# Designing a minibinder for a bacterial DUF4926 domain-containing protein

Target sequence: MKLLDIVALTEDLPEQQLCKGQVGTIVEVYDFENFEVEFVDLQGKTYAVETLSANQVIHLHYQRLSRSTK

Starting binder sequence: SEEGLGPKELREVYEQQRKDAQTRNRVIEVHRNHLKELKEAGRATPEIITQAYYEFRDDLRDNGDELIEEDLFEEFMILNQ

The predicted pose of the binder on its target:
């Protein structure tokens, strides 16, 4: 995983009020197992920045990230 | 700092990803709640869950998201667990 990769939570994180399936962006990589993920709220404001491990997320592949939008 | 992109271009990519995440998380919340309601009502049959997957996929596609099918299915399975 690398900077600006898009990930989704595989589990709820209730103390941080984050839900499984929420999508976040990697904003820092510490190593292959640990990274910072930023989550935005429904208004587009930063809601949380969490240090997560690789087993807490899945990496999502966006075909449109490399292509122009319509 | 990423190879091939300057600070302005990286900020533009980051800001676009935040907007995409905002839209995606809105759709995901709606469908997560729908699956929760189905399970609480005892209506989470295989046929109803299959229909819920297609509704989830179509809703994301209608909002401009082009995740590969494997990731769509995996994310749906996360929501449905």
């Amino acid at each position: 995983m690398k900077l600006l990769d898009i990930v989704a939570l595989t589990e709820d994180l209730p103390e941080q009020q984050l839900c499984k399936g929420q999508v976040g962006t990697i904003v820092e990589v510490y190593d292959f197992e640990n990274f910072e993920v930023e989550f935005v709220d429904l208004q587009g404001k930063t809601y949380a920045v969490e240090t997560l491990s690789a087993n807490q997320v899945i990496h999502l592949h966006y075909q449109r990230l490399s292509r122009s939008t319509k | 700092s990423e190879e091939g992109l300057g600070p302005k271009e990286l900020r533009e990519v980051y800001e676009q990803q935040r907007k995409d995440a905002q839209t995606r998380n809105r759709v995901i919340e709606v469908h997560r709640n729908h699956l929760k309601e189905l399970k609480e009502a005892g209506r989470a049959t295989p046929e109803i869950i299959t229909q819920a997957y297609y509704e989830f996929r179509d809703d994301l596609r209608d909002n401009g998201d082009e995740l590969i099918e494997e990731d769509l299915f995996e994310e749906f399975m996360i929501l449905n667990q």

All structures and outcomes here are computed predictions, with no experiment behind them.

## Helix 1 and the binder's short strand

Q: Binder Gln22 hydrogen-bonds to the backbone of target Leu42, and binder Asp71 to target His61. How does a mutant fare with glutamine 22 to tyrosine and aspartate 71 to glutamine?

A: It comes out far behind the starting design, the first baseline, in the prediction. No reliable docking arrangement emerges, so lost hydrogen bonds are only a possible cause, and neither edit can be singled out.

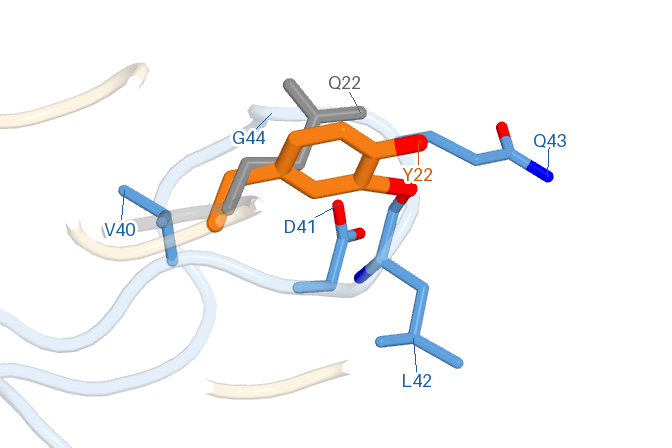
Glutamine 22 to tyrosine near target Leu42, Gln43 and Gly44, with the old side chain gray, the new one orange and target residues blue. Here and below, any dashes link polar atoms that lie close in one sampled model; the text follows the consensus of the predictions, so the two can differ.

Q: On the binder's strand, Asp65 grazes target Tyr62, while Leu67 rests against target Leu60 and Tyr62. What follows from aspartate 65 to methionine with leucine 67 to asparagine?

A: The prediction puts this mutant behind. The binder shifts, and Met65 meets target Tyr62 while Asn67 holds no lasting contact. Losing leucine's hydrophobic fit is a plausible cause, though the edits are not separated.

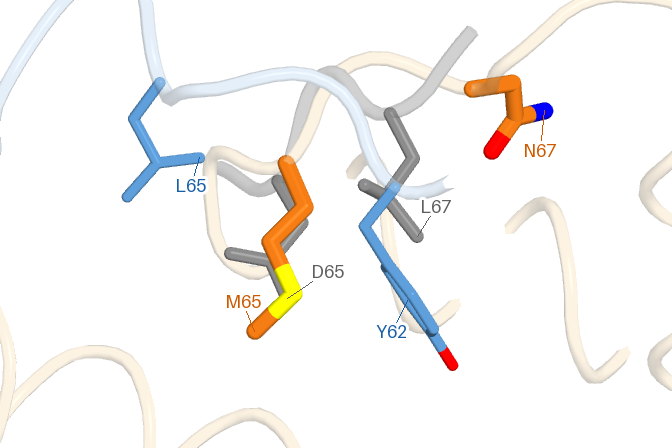
Leucine 67 to asparagine and aspartate 65 to methionine near target Tyr62 and Leu65, with the old binder overlaid on the new pose.

Q: Binder Ala21 lightly touches target Val23 and Val40, and binder Arg26 brushes target Leu42. What about alanine 21 to serine with arginine 26 to isoleucine?

A: The pair comes out behind. The binder docks differently, with Ile26 against target Thr10 and Lys20 and Ser21 lacking a stable partner. Even lightly contacting positions may therefore help set its orientation.

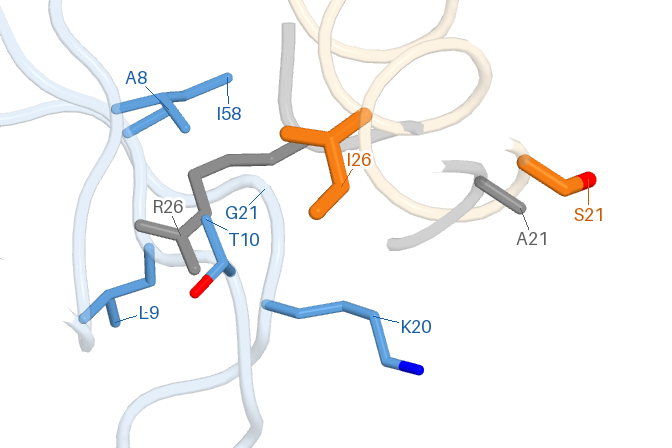
Arginine 26 to isoleucine and alanine 21 to serine, with target Thr10, Lys20 and Ile58 and the old binder overlaid on the new pose.

Q: Binder Glu2 has no consistent partner, and binder Asp65 just reaches target Tyr62. What happens with glutamate 2 to arginine and aspartate 65 to serine?

A: The mutant comes out about level, and the baseline stays. Arg2 skims target Leu4 and Ser65 makes no lasting contact, suggesting that neither acidic side chain contributes much.

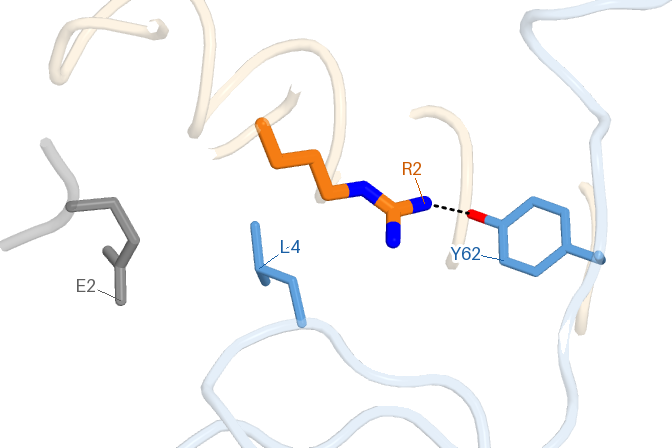
Glutamate 2 to arginine, with target Leu4 and Tyr62 and the old binder overlaid on the new pose.

## Helices 1 and 3 and their neighbors

Q: Binder Arg24 lies against target Val23 and hydrogen-bonds to target Tyr62. Binder Glu75 grazes target Ala8, Gly21, Val23, Ile58 and Leu60. How do arginine 24 to phenylalanine and glutamate 75 to leucine perform?

A: They come out far ahead in the prediction, and both enter the baseline. Phe24 sits against target Val23 and Tyr62, Leu75 meets target Gly21, and binder Gln17 and Asp20 gain hydrogen bonds to Tyr62. This largely nonpolar surface probably suits hydrophobic side chains better than charges, which are costly to strip of water. Each edit's share is unknown.

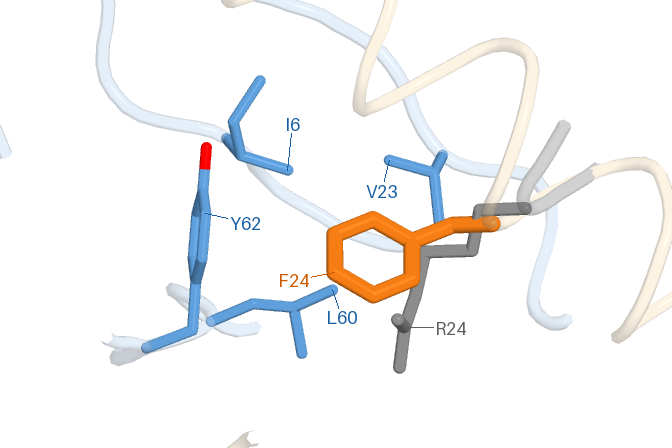
Arginine 24 to phenylalanine among target Ile6, Val23, Leu60 and Tyr62.

Q: Binder Glu66 pairs its backbone with target Gln63, while binder Asp71 contacts target Leu60 and hydrogen-bonds to His61. Where do glutamate 66 to glutamine and aspartate 71 to arginine land?

A: Roughly even with the baseline, so neither is kept. Gln66 contacts target Tyr62 and Arg64, Arg71 reaches target Ile58, and binder Glu69 pairs its backbone with target His61. These new contacts may offset the lost ones.

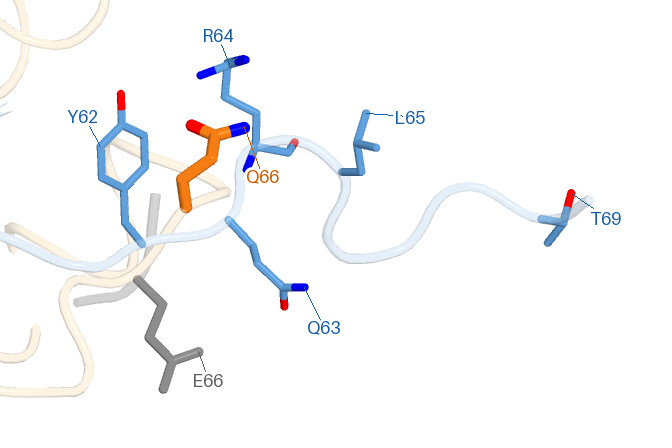
Glutamate 66 to glutamine beside target Tyr62, Gln63 and Arg64.

Q: Binder Val13 leans on target Leu4. What does valine 13 to alanine do?

A: The prediction is essentially unchanged, and valine stays. Alanine only brushes Leu4, while binder Gln16 gains contact with target Arg64. The extra bulk of valine appears dispensable.

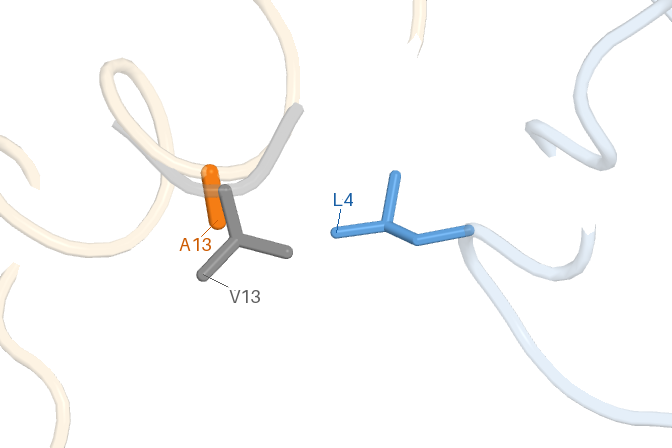
Valine 13 to alanine next to target Leu4.

Q: Binder Leu75 rests on target Gly21. How does leucine 75 to phenylalanine compare?

A: It falls far behind in the prediction, although the ring reaches target Ala8, Gly21, Val23 and Leu60. The contacts alone do not explain this. A rigid, bulky ring may fit poorly where helix 3 approaches the target.

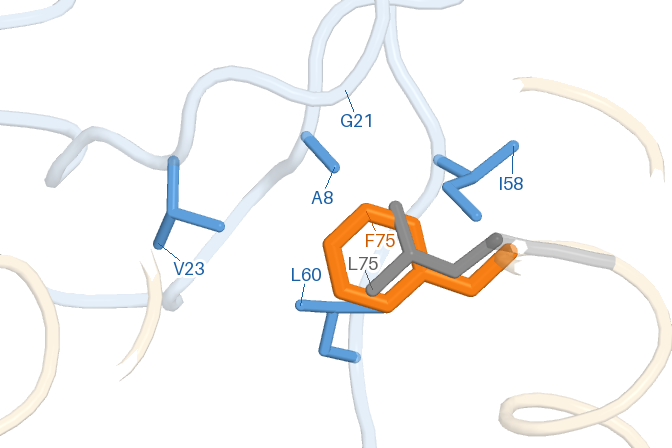
Leucine 75 to phenylalanine among target Ala8, Gly21, Val23, Ile58 and Leu60.

Q: Binder Glu2 lacks a regular partner, while binder Gln17 touches target Ile6 and hydrogen-bonds to target Tyr62 and the Leu4 backbone. What comes of glutamate 2 to leucine with glutamine 17 to alanine?

A: This mutant comes out ahead and becomes the baseline. Leu2 settles against target Leu3 and Leu4, while Ala17 only skims target Leu4, Ile6 and Thr25. The new hydrophobic contact may outweigh the lost hydrogen bonds, or a small residue may fit better at 17.

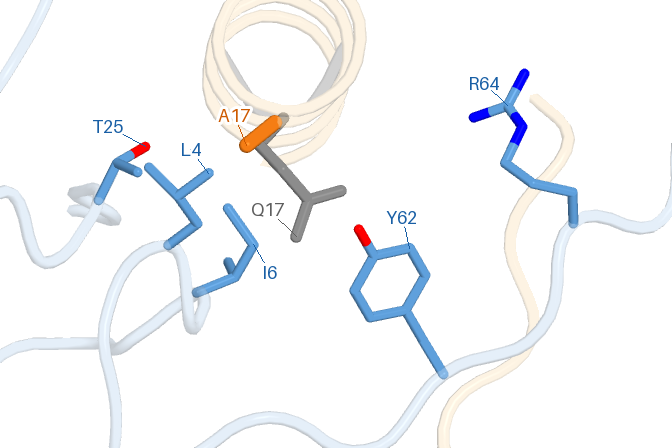
Glutamine 17 to alanine near target Leu4, Ile6, Thr25 and Tyr62.

## The target's edge from Leu60 to Leu65

Q: Binder Glu66 shares a backbone hydrogen bond with target Gln63 and touches target Leu65. What is the effect of glutamate 66 to valine?

A: It finishes about level and is not adopted. Valine preserves both contacts, as might be expected if this position works mainly through its backbone.

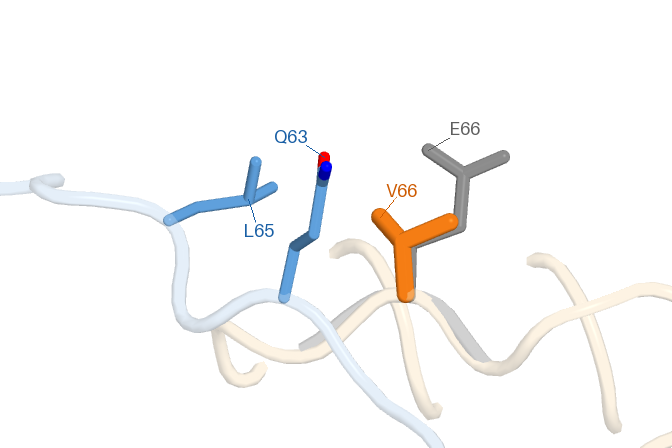
Glutamate 66 to valine beside target Gln63 and Leu65.

Q: Binder Asp20 hydrogen-bonds to target Tyr62 and forms a salt bridge with target Arg64. How does aspartate 20 to threonine fare?

A: The prediction is close to a tie, and aspartate stays. Thr20 still touches Tyr62 but makes neither polar interaction, while binder Leu75 regains contact with target Gly21. The salt bridge seems to add little, perhaps because water competes for both charges.

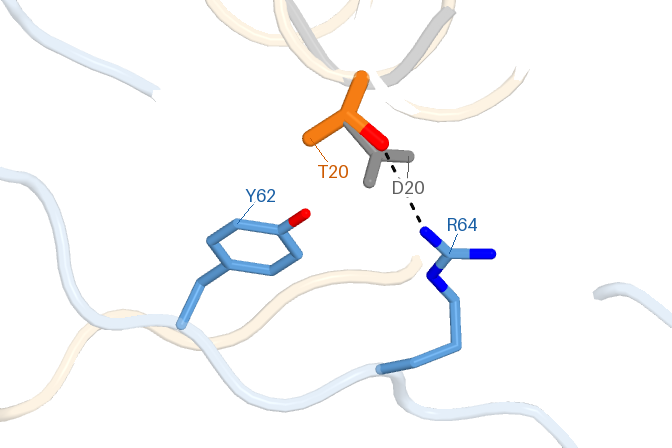
Aspartate 20 to threonine facing target Tyr62 and Arg64.

Q: Binder Ile28 covers target Gly21, and binder Asp71 hydrogen-bonds to the backbone and side chain of target His61. What results from isoleucine 28 to lysine with aspartate 71 to isoleucine?

A: The mutant ends up far behind. Lys28 still meets Gly21, and Ile71 touches target Leu60 but loses His61. A charge beside Gly21 or the missing hydrogen bonds could be responsible, although the earlier Arg71 mutant suggests aspartate is replaceable when another residue bonds to His61.

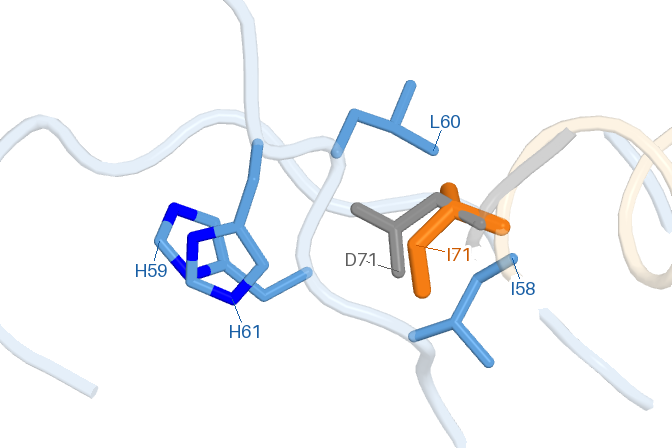
Aspartate 71 to isoleucine near target Ile58, Leu60 and His61.

Q: Binder Arg32 touches target Cys19 and hydrogen-bonds to the Lys20 backbone, while binder Gly64 pairs its backbone with target Leu65. What about arginine 32 to leucine with glycine 64 to phenylalanine?

A: They come out about even and are not carried forward. Leu32 has no stable partner, and Phe64 meets target Tyr62. Binder Asp65 replaces Glu66 in pairing with target Gln63, a rearrangement that may help balance the losses.

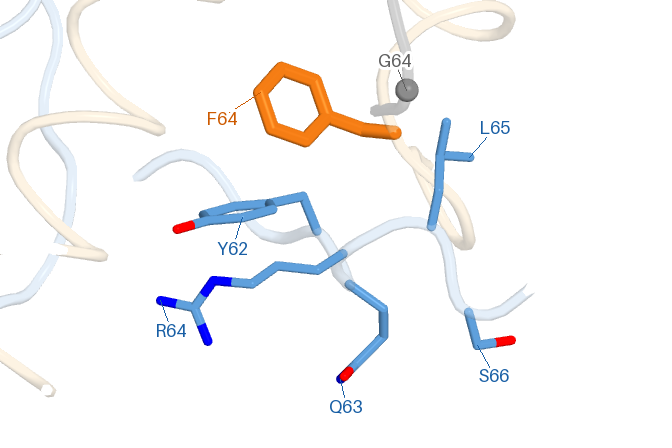
Glycine 64 to phenylalanine along target Tyr62, Gln63, Arg64 and Leu65.

## Along helix 1

Q: Binder Tyr14 contacts target Leu4 and hydrogen-bonds to target Glu38, and binder Ala21 sits on target Val23. How do tyrosine 14 to valine and alanine 21 to tyrosine compare with the baseline?

A: The prediction places them far behind. Val14 keeps only Leu4, Tyr21 meets target Ile6 and Thr25, and binder Arg18 loses its hydrogen bond to target Gly44. Valine cannot supply tyrosine's hydroxyl, and a large ring at 21 may displace the helix.

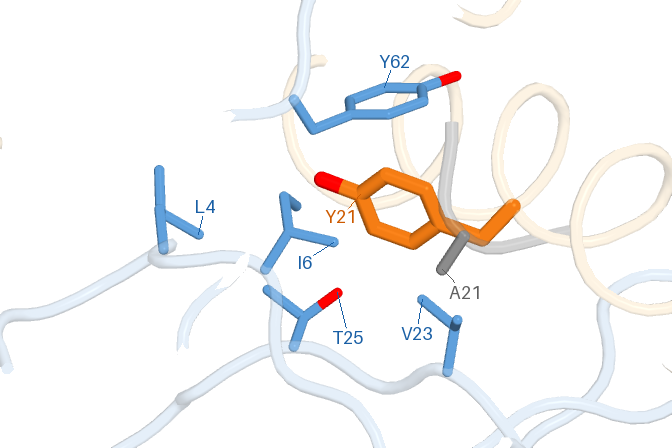
Alanine 21 to tyrosine near target Ile6, Val23 and Thr25.

Q: Binder Ala17 skims target Leu4, Ile6 and Thr25, and binder Arg26 grazes target Leu42. What follows from alanine 17 to tyrosine with arginine 26 to isoleucine?

A: This one comes out behind. Tyr17 lies against target Leu4, Ile6 and Tyr62, Ile26 hardly reaches Leu42, and binder Gly64 loses its backbone bond to target Leu65. Crowding at 17 is possible, but Ile26 also appears in an earlier mutant that falls behind.

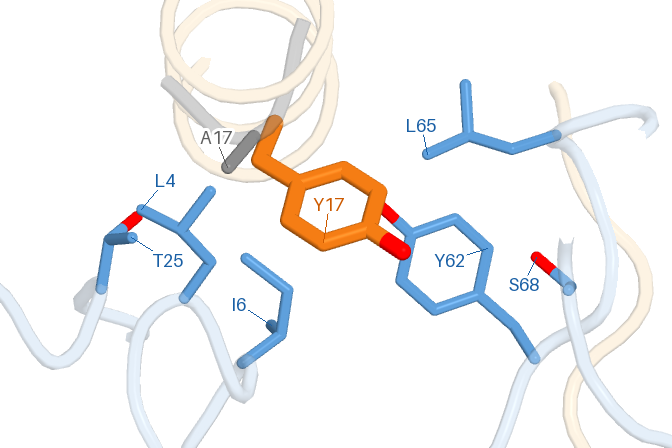
Alanine 17 to tyrosine among target Leu4, Ile6, Thr25 and Tyr62.

Q: With binder Arg26 brushing target Leu42 and binder Ile28 over target Gly21, what do arginine 26 to tyrosine and isoleucine 28 to tyrosine do?

A: They leave the mutant far behind in the prediction. Tyr26 adds no contact, while Tyr28 keeps Gly21 and bonds to the target Lys20 backbone in place of binder Arg32. Binder Ile78 also loses target Ile58, so the added bulk may disturb neighboring contacts.

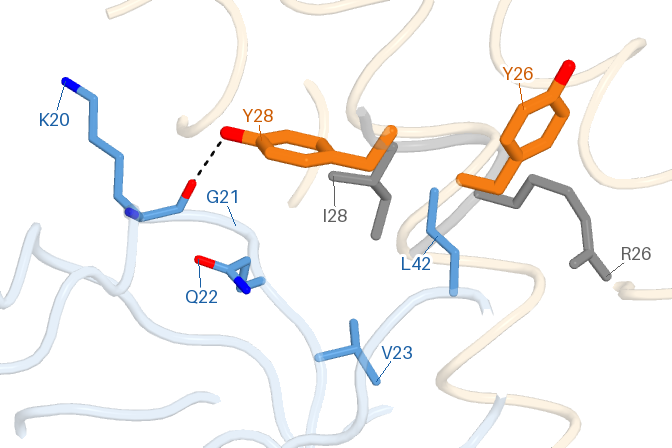
Isoleucine 28 to tyrosine and arginine 26 to tyrosine, with target Lys20, Gly21 and Leu42.

Q: Binder Arg18 forms a salt bridge with target Glu38 and hydrogen-bonds to target Gly44 and Thr46. Binder Asp20 engages target Tyr62 and Arg64. How do arginine 18 to tryptophan and aspartate 20 to methionine fare?

A: Together they come out far behind. Trp18 rests on target Val40 and Gly44, and Met20 on Tyr62, without the polar bonds. Since threonine is tolerated at 20, losing the arginine's network is the likelier cause.

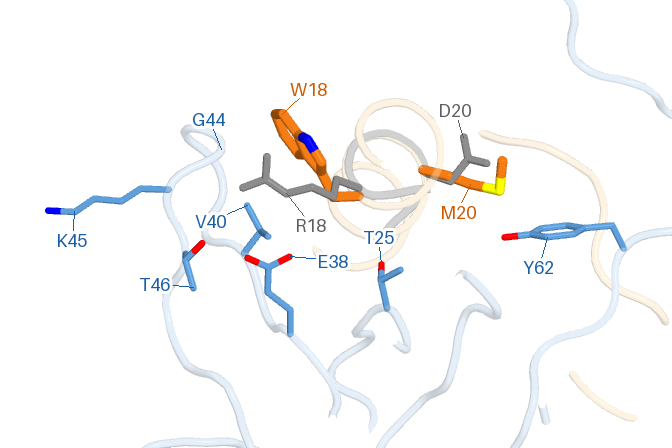
Arginine 18 to tryptophan and aspartate 20 to methionine, with target Glu38, Val40, Gly44, Thr46 and Tyr62.

## The binder's C-terminal end and strand

Q: Binder Ile78 nestles against target Thr10, Lys20 and Ile58, and binder Gln81 hydrogen-bonds to Thr10 and Lys20. What happens with isoleucine 78 to asparagine and glutamine 81 to tyrosine?

A: The mutant lands far behind the baseline. Both new residues make only glancing contact, and binder Gly64 and Glu66 lose their backbone bonds to the target. The edits probably loosen an anchor at the end of helix 3.

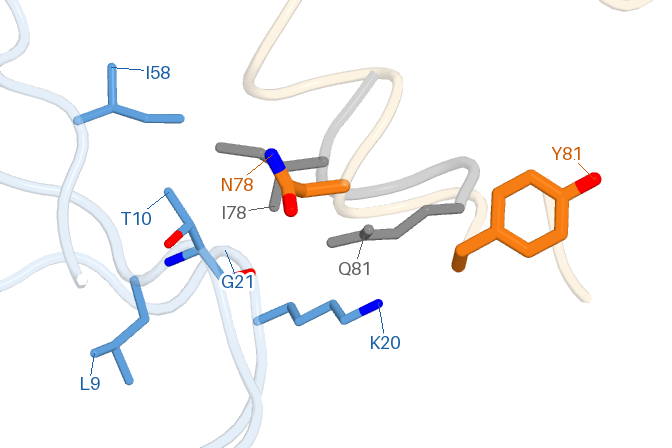
Isoleucine 78 to asparagine and glutamine 81 to tyrosine near target Thr10, Lys20 and Ile58.

Q: In the baseline, binder Asp65 lies against target Tyr62. What does aspartate 65 to leucine do?

A: It comes out ahead in the prediction and is kept. Leucine retains the Tyr62 contact, binder Phe24 gains target Ile6 and binder Leu75 gains target Leu60, though binder Gln81 loses its hydrogen bonds. A nonpolar side chain probably suits the aromatic ring better than aspartate or serine. This hints that the earlier Met65 mutant suffers from its partner edit at 67.

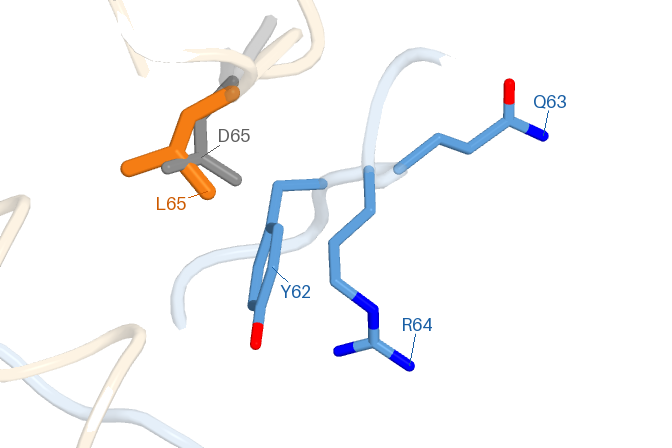
Aspartate 65 to leucine beside target Tyr62, Gln63 and Arg64.

## The whole interface

The best design overall comes out far ahead of the start, with a confidently predicted interface. It carries glutamate 2 to leucine, glutamine 17 to alanine, arginine 24 to phenylalanine, aspartate 65 to leucine and glutamate 75 to leucine.

Final binder sequence: SLEGLGPKELREVYEQARKDAQTFNRVIEVHRNHLKELKEAGRATPEIITQAYYEFRDDLRDNGLELIEEDLFELFMILNQ

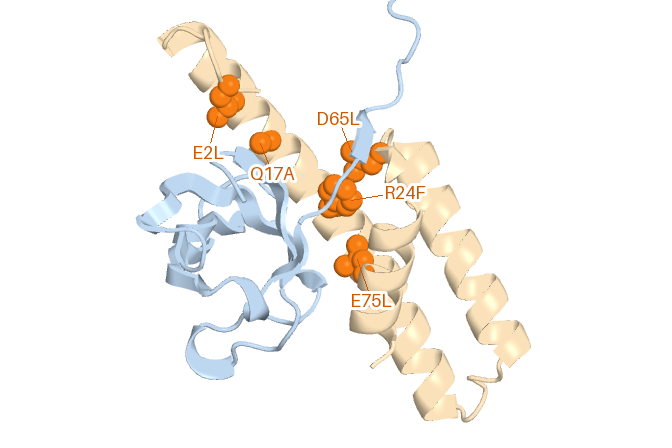
The final complex, with the target pale blue, the binder pale orange and side chains that differ from the start as orange spheres.

The predictions favor a binder that covers the target's nonpolar surface with well-sized hydrophobic side chains. Binder Phe24 spans target Ile6, Val23, Leu60 and Tyr62, supported by leucines at binder positions 65, 67 and 75. At either end, binder Leu2 meets target Leu3 and Leu4, and binder Ile78 meets target Thr10, Lys20 and Ile58.

They also favor keeping polar partners in place: binder Tyr14 and Arg18 at target Glu38, binder Gln22 at the target Leu42 backbone, a hydrogen-bond partner such as binder Asp71 for target His61, and backbone pairing with target Gln63. Binder positions 13, 20 and 66 each tolerate a single edit.

The clearest thing to avoid is phenylalanine at binder position 75. Paired edits also argue, less directly, against large rings at 17, 21 and 28, a charge at 28, polar replacements at 67 and 78, and replacing Arg26. Touching more of this target does not by itself improve predicted binding.